# Side-chain replacements in a minibinder against a DUF721 domain-containing protein

The target is a DUF721 domain-containing protein from Candidatus Cloacimonadota.

Target sequence: MESFILAMAFSSFSRLSENLIYRLGGDKYRSFIHIYLSWSKIVGEILASQSHPVKVENGVLFVAVQNNTWMQELILIKDDIIAKYKSIYEEEIADIVFLISSPKRKCKRRK

Starting binder sequence: HNHEEEEDEEERFLRKLRRLLHLFKKIKKLIMKIFEIMAEGGDSEESRREIIRLLREIRHLFAQIERLLQ

All structures and all changes in binding described here are computed predictions, untested by experiment.

## The first helix and its flank

Trial 1 makes F13L/L17F in the binder's first helix. Binder F13 lies against target L24, G25, Y29, F32 and I33, and binder L17 touches target Y36. Predicted affinity decreases sharply, and the variant cannot be placed reliably on the target. Losing a ring with so many partners is a plausible cause, although either replacement could be responsible. The starting design remains the reference, the best design so far.

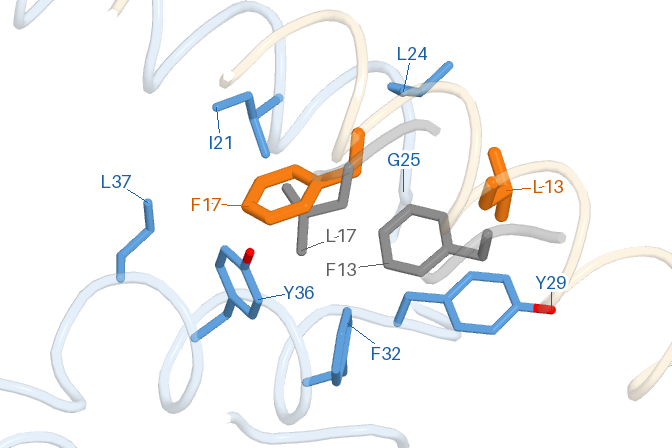
F13L/L17F near target L24, Y29, F32 and Y36, with old side chains in gray, new ones in orange and target residues in blue. In every panel, a dashed line is a polar contact in that particular model; the description keeps to bonds found in a majority of the models.

Trial 2 tests K16W/L69Q. Binder K16 touches target L24, while L69, on the second helix, meets target L20 and L24. The variant ranks lower and is set aside. W16 adds target G25, but Q69 keeps only L24. Binder F13 and L20 also lose target L24, and binder F62 loses target L16. A polar amide may cover these leucines poorly, or the bulky tryptophan may displace its neighbors.

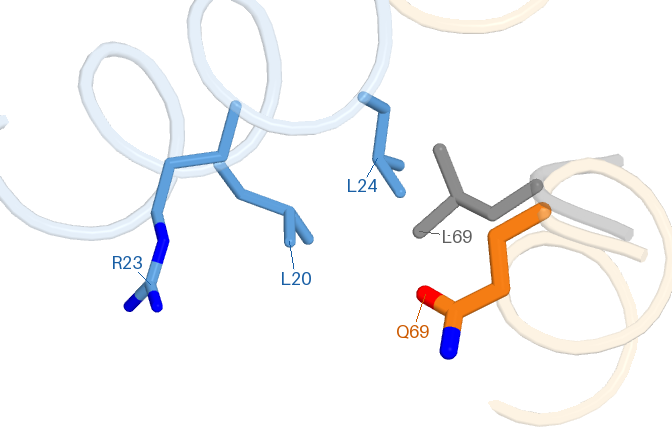
L69Q beside target L20, R23 and L24.

Trial 3 combines L17F with K28R. Binder L17 rests against target Y36, and binder K28 against target F10. Predicted affinity increases, and this variant becomes the reference. F17 spans target I21, F32 and Y36, while R28 reaches target F13 as well as F10. Fuller coverage of these nonpolar surfaces probably outweighs the contacts lost between binder E10 and target K55, and between binder L14 and target Y36 and V54. The gain belongs to the pair, but it shows that F17 is acceptable, which points to F13L as the problem in trial 1.

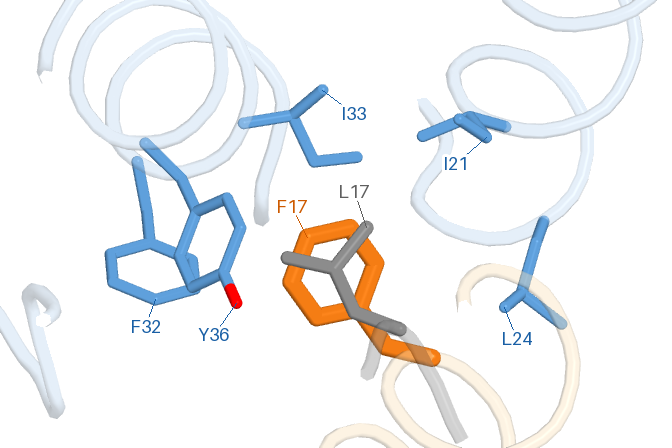
L17F among target I21, F32 and Y36.

Trial 4 makes H1N at the binder's amino terminus, where the histidine has no persistent partner on the target. The ranking is essentially unchanged, so the reference stays. Asparagine finds no partner either, as suits a position outside the interface.

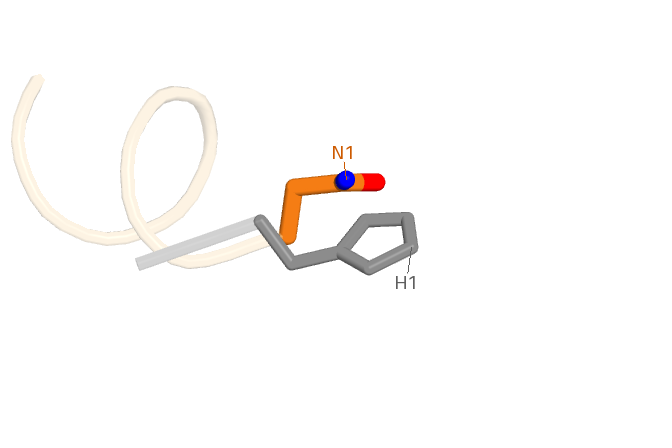
H1N, with no target residue near enough to draw.

## The middle and edges of the binding face

Trial 5 pairs L14I with F24Y. Binder L14 now touches only target F32, whereas binder F24 nestles among target F13, S17, L20 and I21. The design ranks much lower, with no dependable model of the complex. Isoleucine branches close to the backbone and tyrosine brings a hydroxyl into largely nonpolar surroundings, so either might disturb the fit.

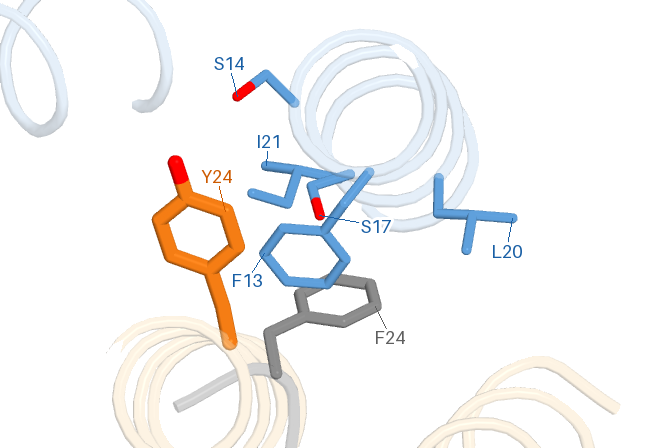
F24Y near target F13, S17, L20 and I21.

Trial 6 introduces I65K on the second helix, where the isoleucine only grazes target L20. Predicted affinity decreases steeply, and the binding position becomes uncertain. So light a contact hardly explains the loss. The lysine may put a charge where water is scarce, or disrupt packing between the binder's own helices.

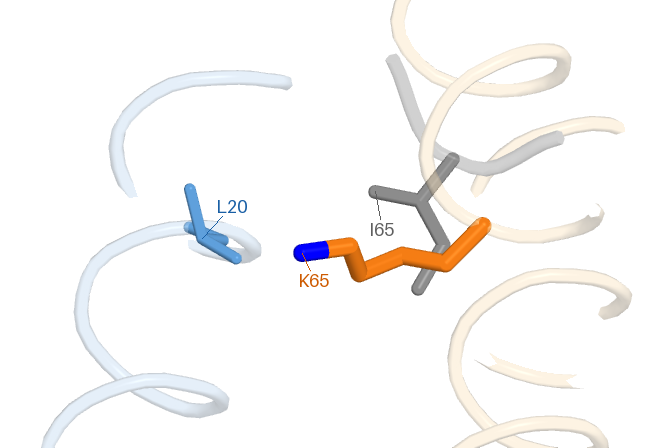
I65K beside target L20.

In trial 7 the replacements are L14M/L20T. Binder L14 touches target F32, and binder L20 touches target I21. This design ranks lower than the reference. M14 retains F32 and binder F17 picks up target I33, but T20 merely brushes target I21 and L24. Short, polar threonine probably leaves this hydrophobic patch underfilled, though a cost from methionine cannot be excluded.

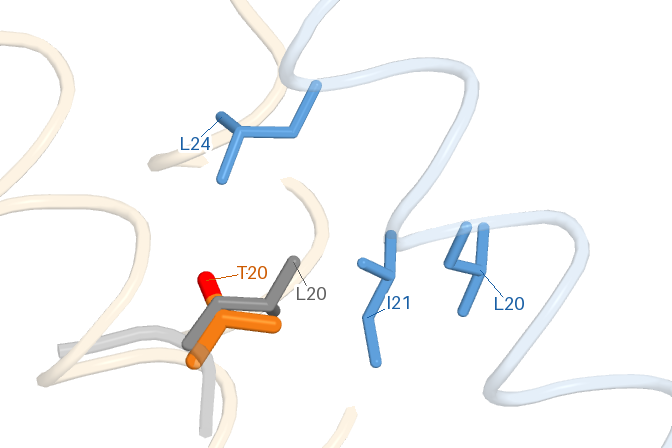
L20T facing target L20, I21 and L24.

Trial 8 examines F24Y alone, changing the binder ring that sits among target F13, S17, L20 and I21. Predicted affinity again decreases greatly, and no reliable complex emerges. The added hydroxyl is thus enough to account for trial 5, leaving the effect of L14I unknown. The site seems to lack either room or a hydrogen-bond partner for it.

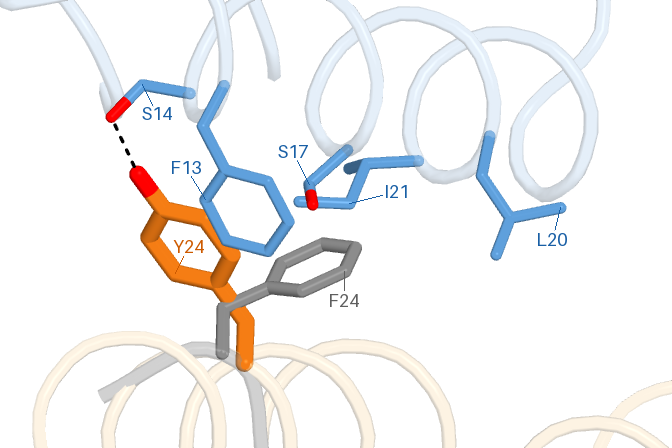
F24Y on its own, surrounded by target F13, S17, L20 and I21.

Trial 9 makes E9Y/I27Y. Binder E9 forms a salt bridge with target K28, and binder I27 leans on target F13. The variant ranks far lower and has no well-defined placement. Tyrosine cannot reproduce the charge pairing at position 9 and may be too large at position 27, but the two effects cannot be separated.

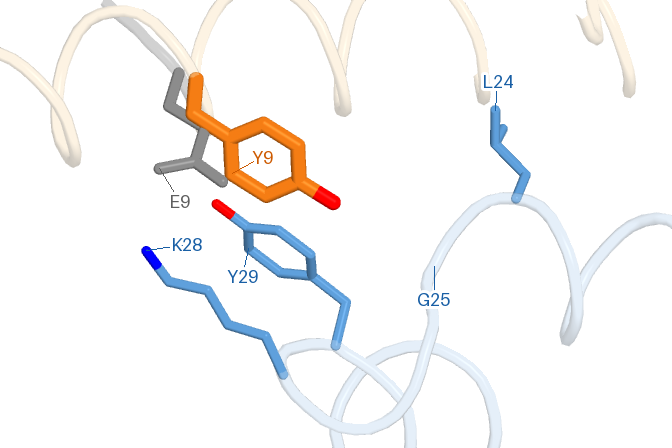
E9Y, with the variant laid onto the earlier design's pose, near target K28 and Y29.

Trial 10 tests E9I/L14W, replacing the binder's salt-bridge partner for target K28 and the leucine beside target F32. A large decrease in predicted affinity follows. I9 makes no lasting contact. W14 reaches target Y29, F32 and K55, but binder F13 loses target F32 and I33. The broken salt bridge, crowding of binder F13 by the tryptophan, or both may be responsible. New contacts at one position can come at a neighbor's expense.

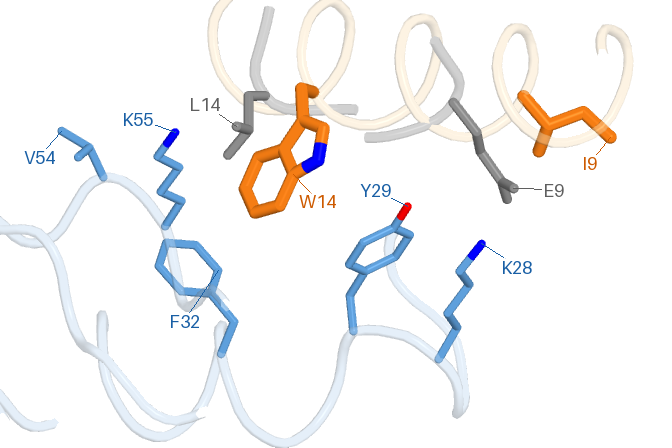
E9I/L14W near target K28, Y29, F32 and K55.

Trial 11 makes F17M/A39K. Binder F17 contacts target I21, F32 and Y36, while A39 has no regular contact with the target. The result ranks much lower. M17 keeps the same partners, and K39 gains none. Binder L14 recovers target Y36 and V54, but binder F35 loses target I5 and A9, F62 loses target L16, and binder E10 approaches the like-charged target E57. These scattered changes suggest a shift of the whole binder, which either replacement could cause.

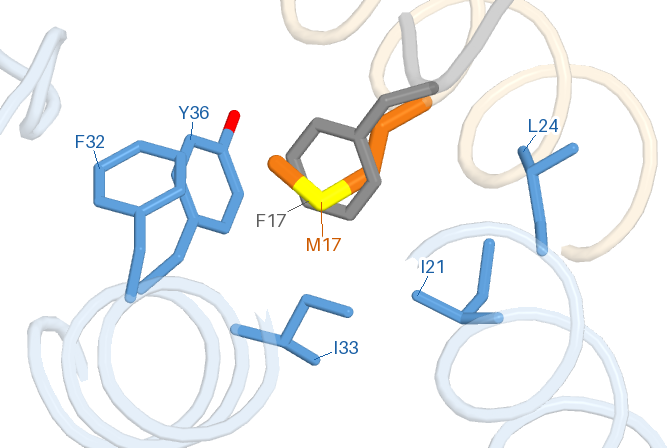
F17M among target I21, F32 and Y36.

Trial 12 combines F13I with R28E. Binder F13 covers target L24, G25, Y29, F32 and I33, and R28 lies along target F10 and F13. Predicted affinity decreases markedly, and the model settles on no trustworthy arrangement. As in trial 1, an aliphatic residue may fail to fill the space of the ring. Glutamate also removes a positive charge that could interact favorably with the target's aromatic faces.

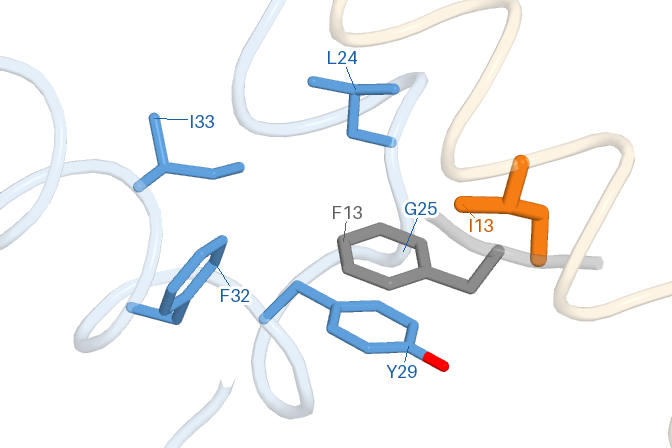
F13I near target L24, G25, Y29, F32 and I33.

## Around target L20, I21 and Y36, and along the helix

Trial 13 makes the single replacement L20M, where the binder's leucine touches target I21. The variant ranks higher and becomes the reference, carrying L17F/K28R with it. M20 extends across target L20, I21 and L24, while binder L69 trades target L20 for R23. A longer, flexible, nonpolar chain appears to follow this surface better, consistent with the meager contact made by threonine in trial 7.

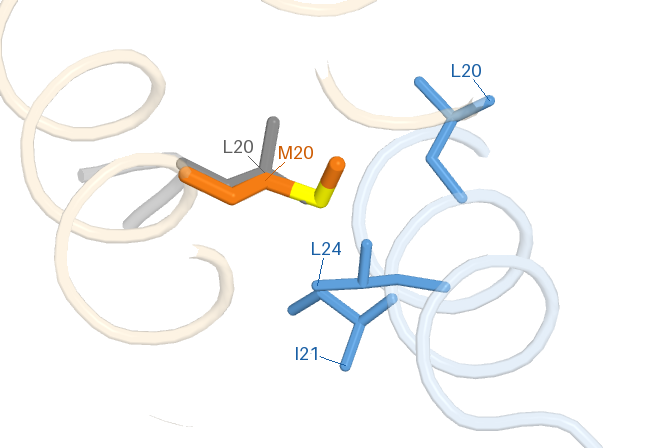
L20M against target L20, I21 and L24.

Trial 14 tests E9Q/F17R. Binder E9 lies against target K28 and pairs with its charge, and binder F17 sits among target I21, F32 and Y36. This design ranks far lower, and its position on the target is unresolved. Glutamine gives up the salt bridge, while arginine brings a charge into a hydrophobic site. Either could be costly.

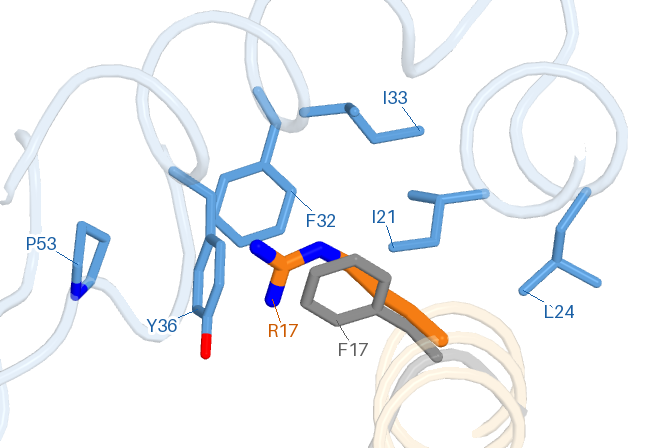
F17R, with the variant laid onto the earlier design's pose, near target I21, F32 and Y36.

Trial 15 introduces L21K at the binder leucine that rests on target Y36. Predicted affinity decreases substantially. K21 still lies against Y36 and even forms a hydrogen bond with it, while binder R28 loses target F13. The likely lesson is that a hydrogen bond need not repay the cost of drawing a charged group out of water.

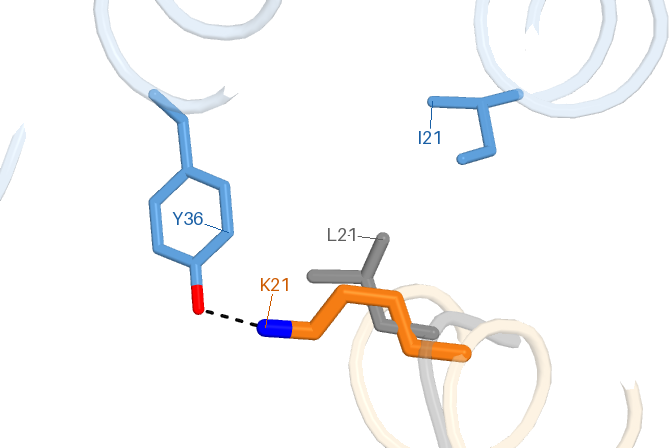
L21K beside target I21 and Y36.

Trial 16 makes E9I/K16Y, altering the binder's contacts with target K28 and L24, respectively. The variant ranks much lower and yields no credible complex. Every variant lacking E9 has fared badly, which suggests that the salt bridge matters, but each carries a second replacement. An aromatic residue at position 16 also accompanied the loss in trial 2.

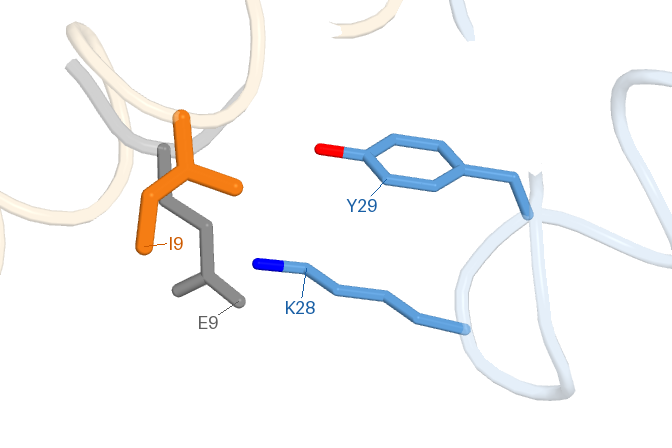
E9I near target K28 and Y29.

Trial 17 pairs L21Q with L69M. Binder L21 touches target Y36, and L69 touches target R23 and L24. Here predicted affinity decreases by a wide margin. Both new residues keep the old partners, so the contacts do not explain the result. Taken with trial 15, it suggests that position 21 dislikes polar side chains even when they are uncharged, although L69M may contribute.

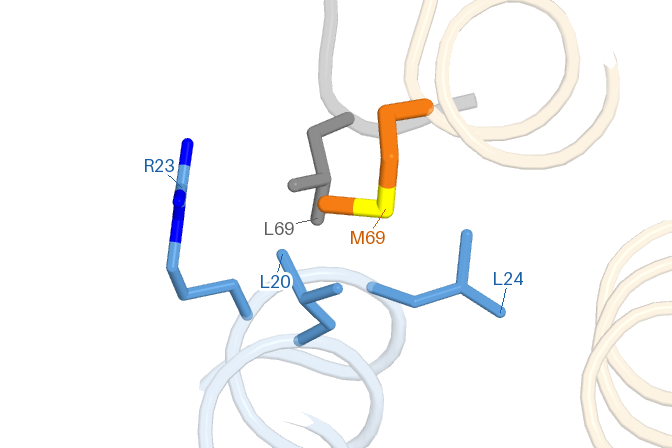
L69M next to target L20, R23 and L24.

Trial 18 makes L14Y/F24L. Binder L14 touches target F32, and binder F24 touches target F13, S17, L20 and I21. Predicted affinity increases, and the variant becomes the reference. Y14 contacts target Y29, F32, V54 and K55 and forms a hydrogen bond to the backbone of target V56. Unlike the tryptophan in trial 10, it leaves binder F13 with all its partners.

Binder L24 retains target F13, S17 and I21, while binder I65 now presses against target L20. Binder M20 loses target I21, F62 loses target F13, and E9 lies less closely against target K28 but keeps the salt bridge. Tyrosine may suit position 14 because its hydroxyl finds a partner, and leucine keeps position 24 nonpolar. Neither replacement is tested alone, so the credit is shared.

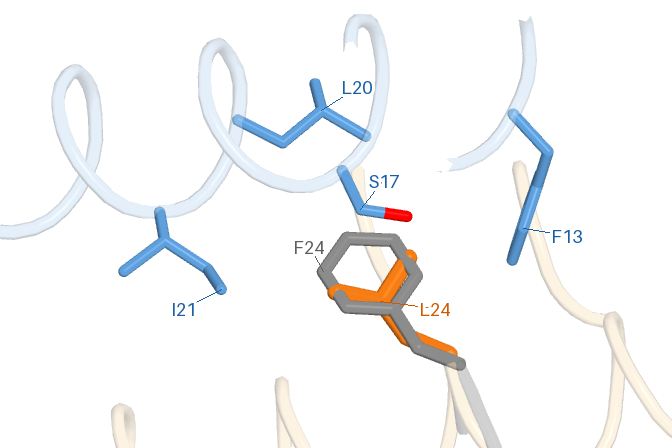
F24L among target F13, S17, L20 and I21.

## The interface as a whole

The best design is that of trial 18, which carries L14Y/L17F/L20M/F24L/K28R. It ranks far higher than the starting design, and its interface is predicted with confidence.

Final binder sequence: HNHEEEEDEEERFYRKFRRMLHLLKKIRKLIMKIFEIMAEGGDSEESRREIIRLLREIRHLFAQIERLLQ

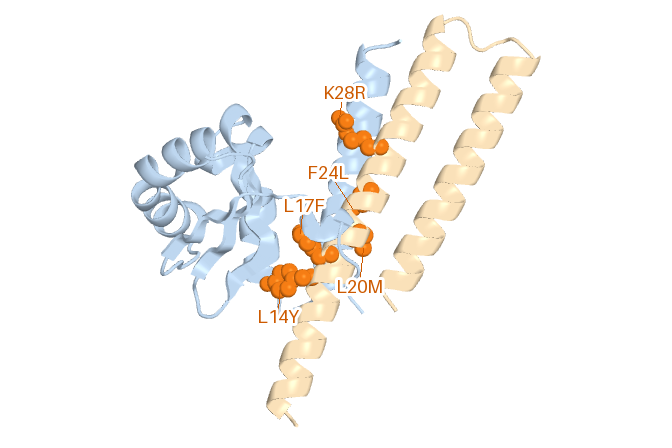
The final complex, with the target in pale blue, the binder in pale orange and side chains that differ from the start as orange spheres.

The predictions favor a mostly nonpolar binder face against the target's helices. Phenylalanines at binder positions 13 and 17 cover the region around target F32. Position 20 favors methionine over leucine, position 21 favors leucine against target Y36, and position 24 accepts leucine or phenylalanine. Binder I27, R28, I31, M32 and F35 extend the face over target F13, F10 and the preceding residues, while F62, I65 and L69 cover target L16, L20, R23 and L24. At the other end, the favored design has Y14 reaching the backbone of target V56 and E9 pairing with target K28.

The clearest replacements to avoid, each tested alone, are lysine at binder position 21 or 65 and tyrosine at 24. Paired replacements also argue, less firmly, against removing E9, shrinking F13, placing aromatics at 16 or putting polar residues at 17, 20, 21 or 69. Overall, the predictions favor close hydrophobic packing in the middle, with hydrogen bonds and salt bridges toward the edge.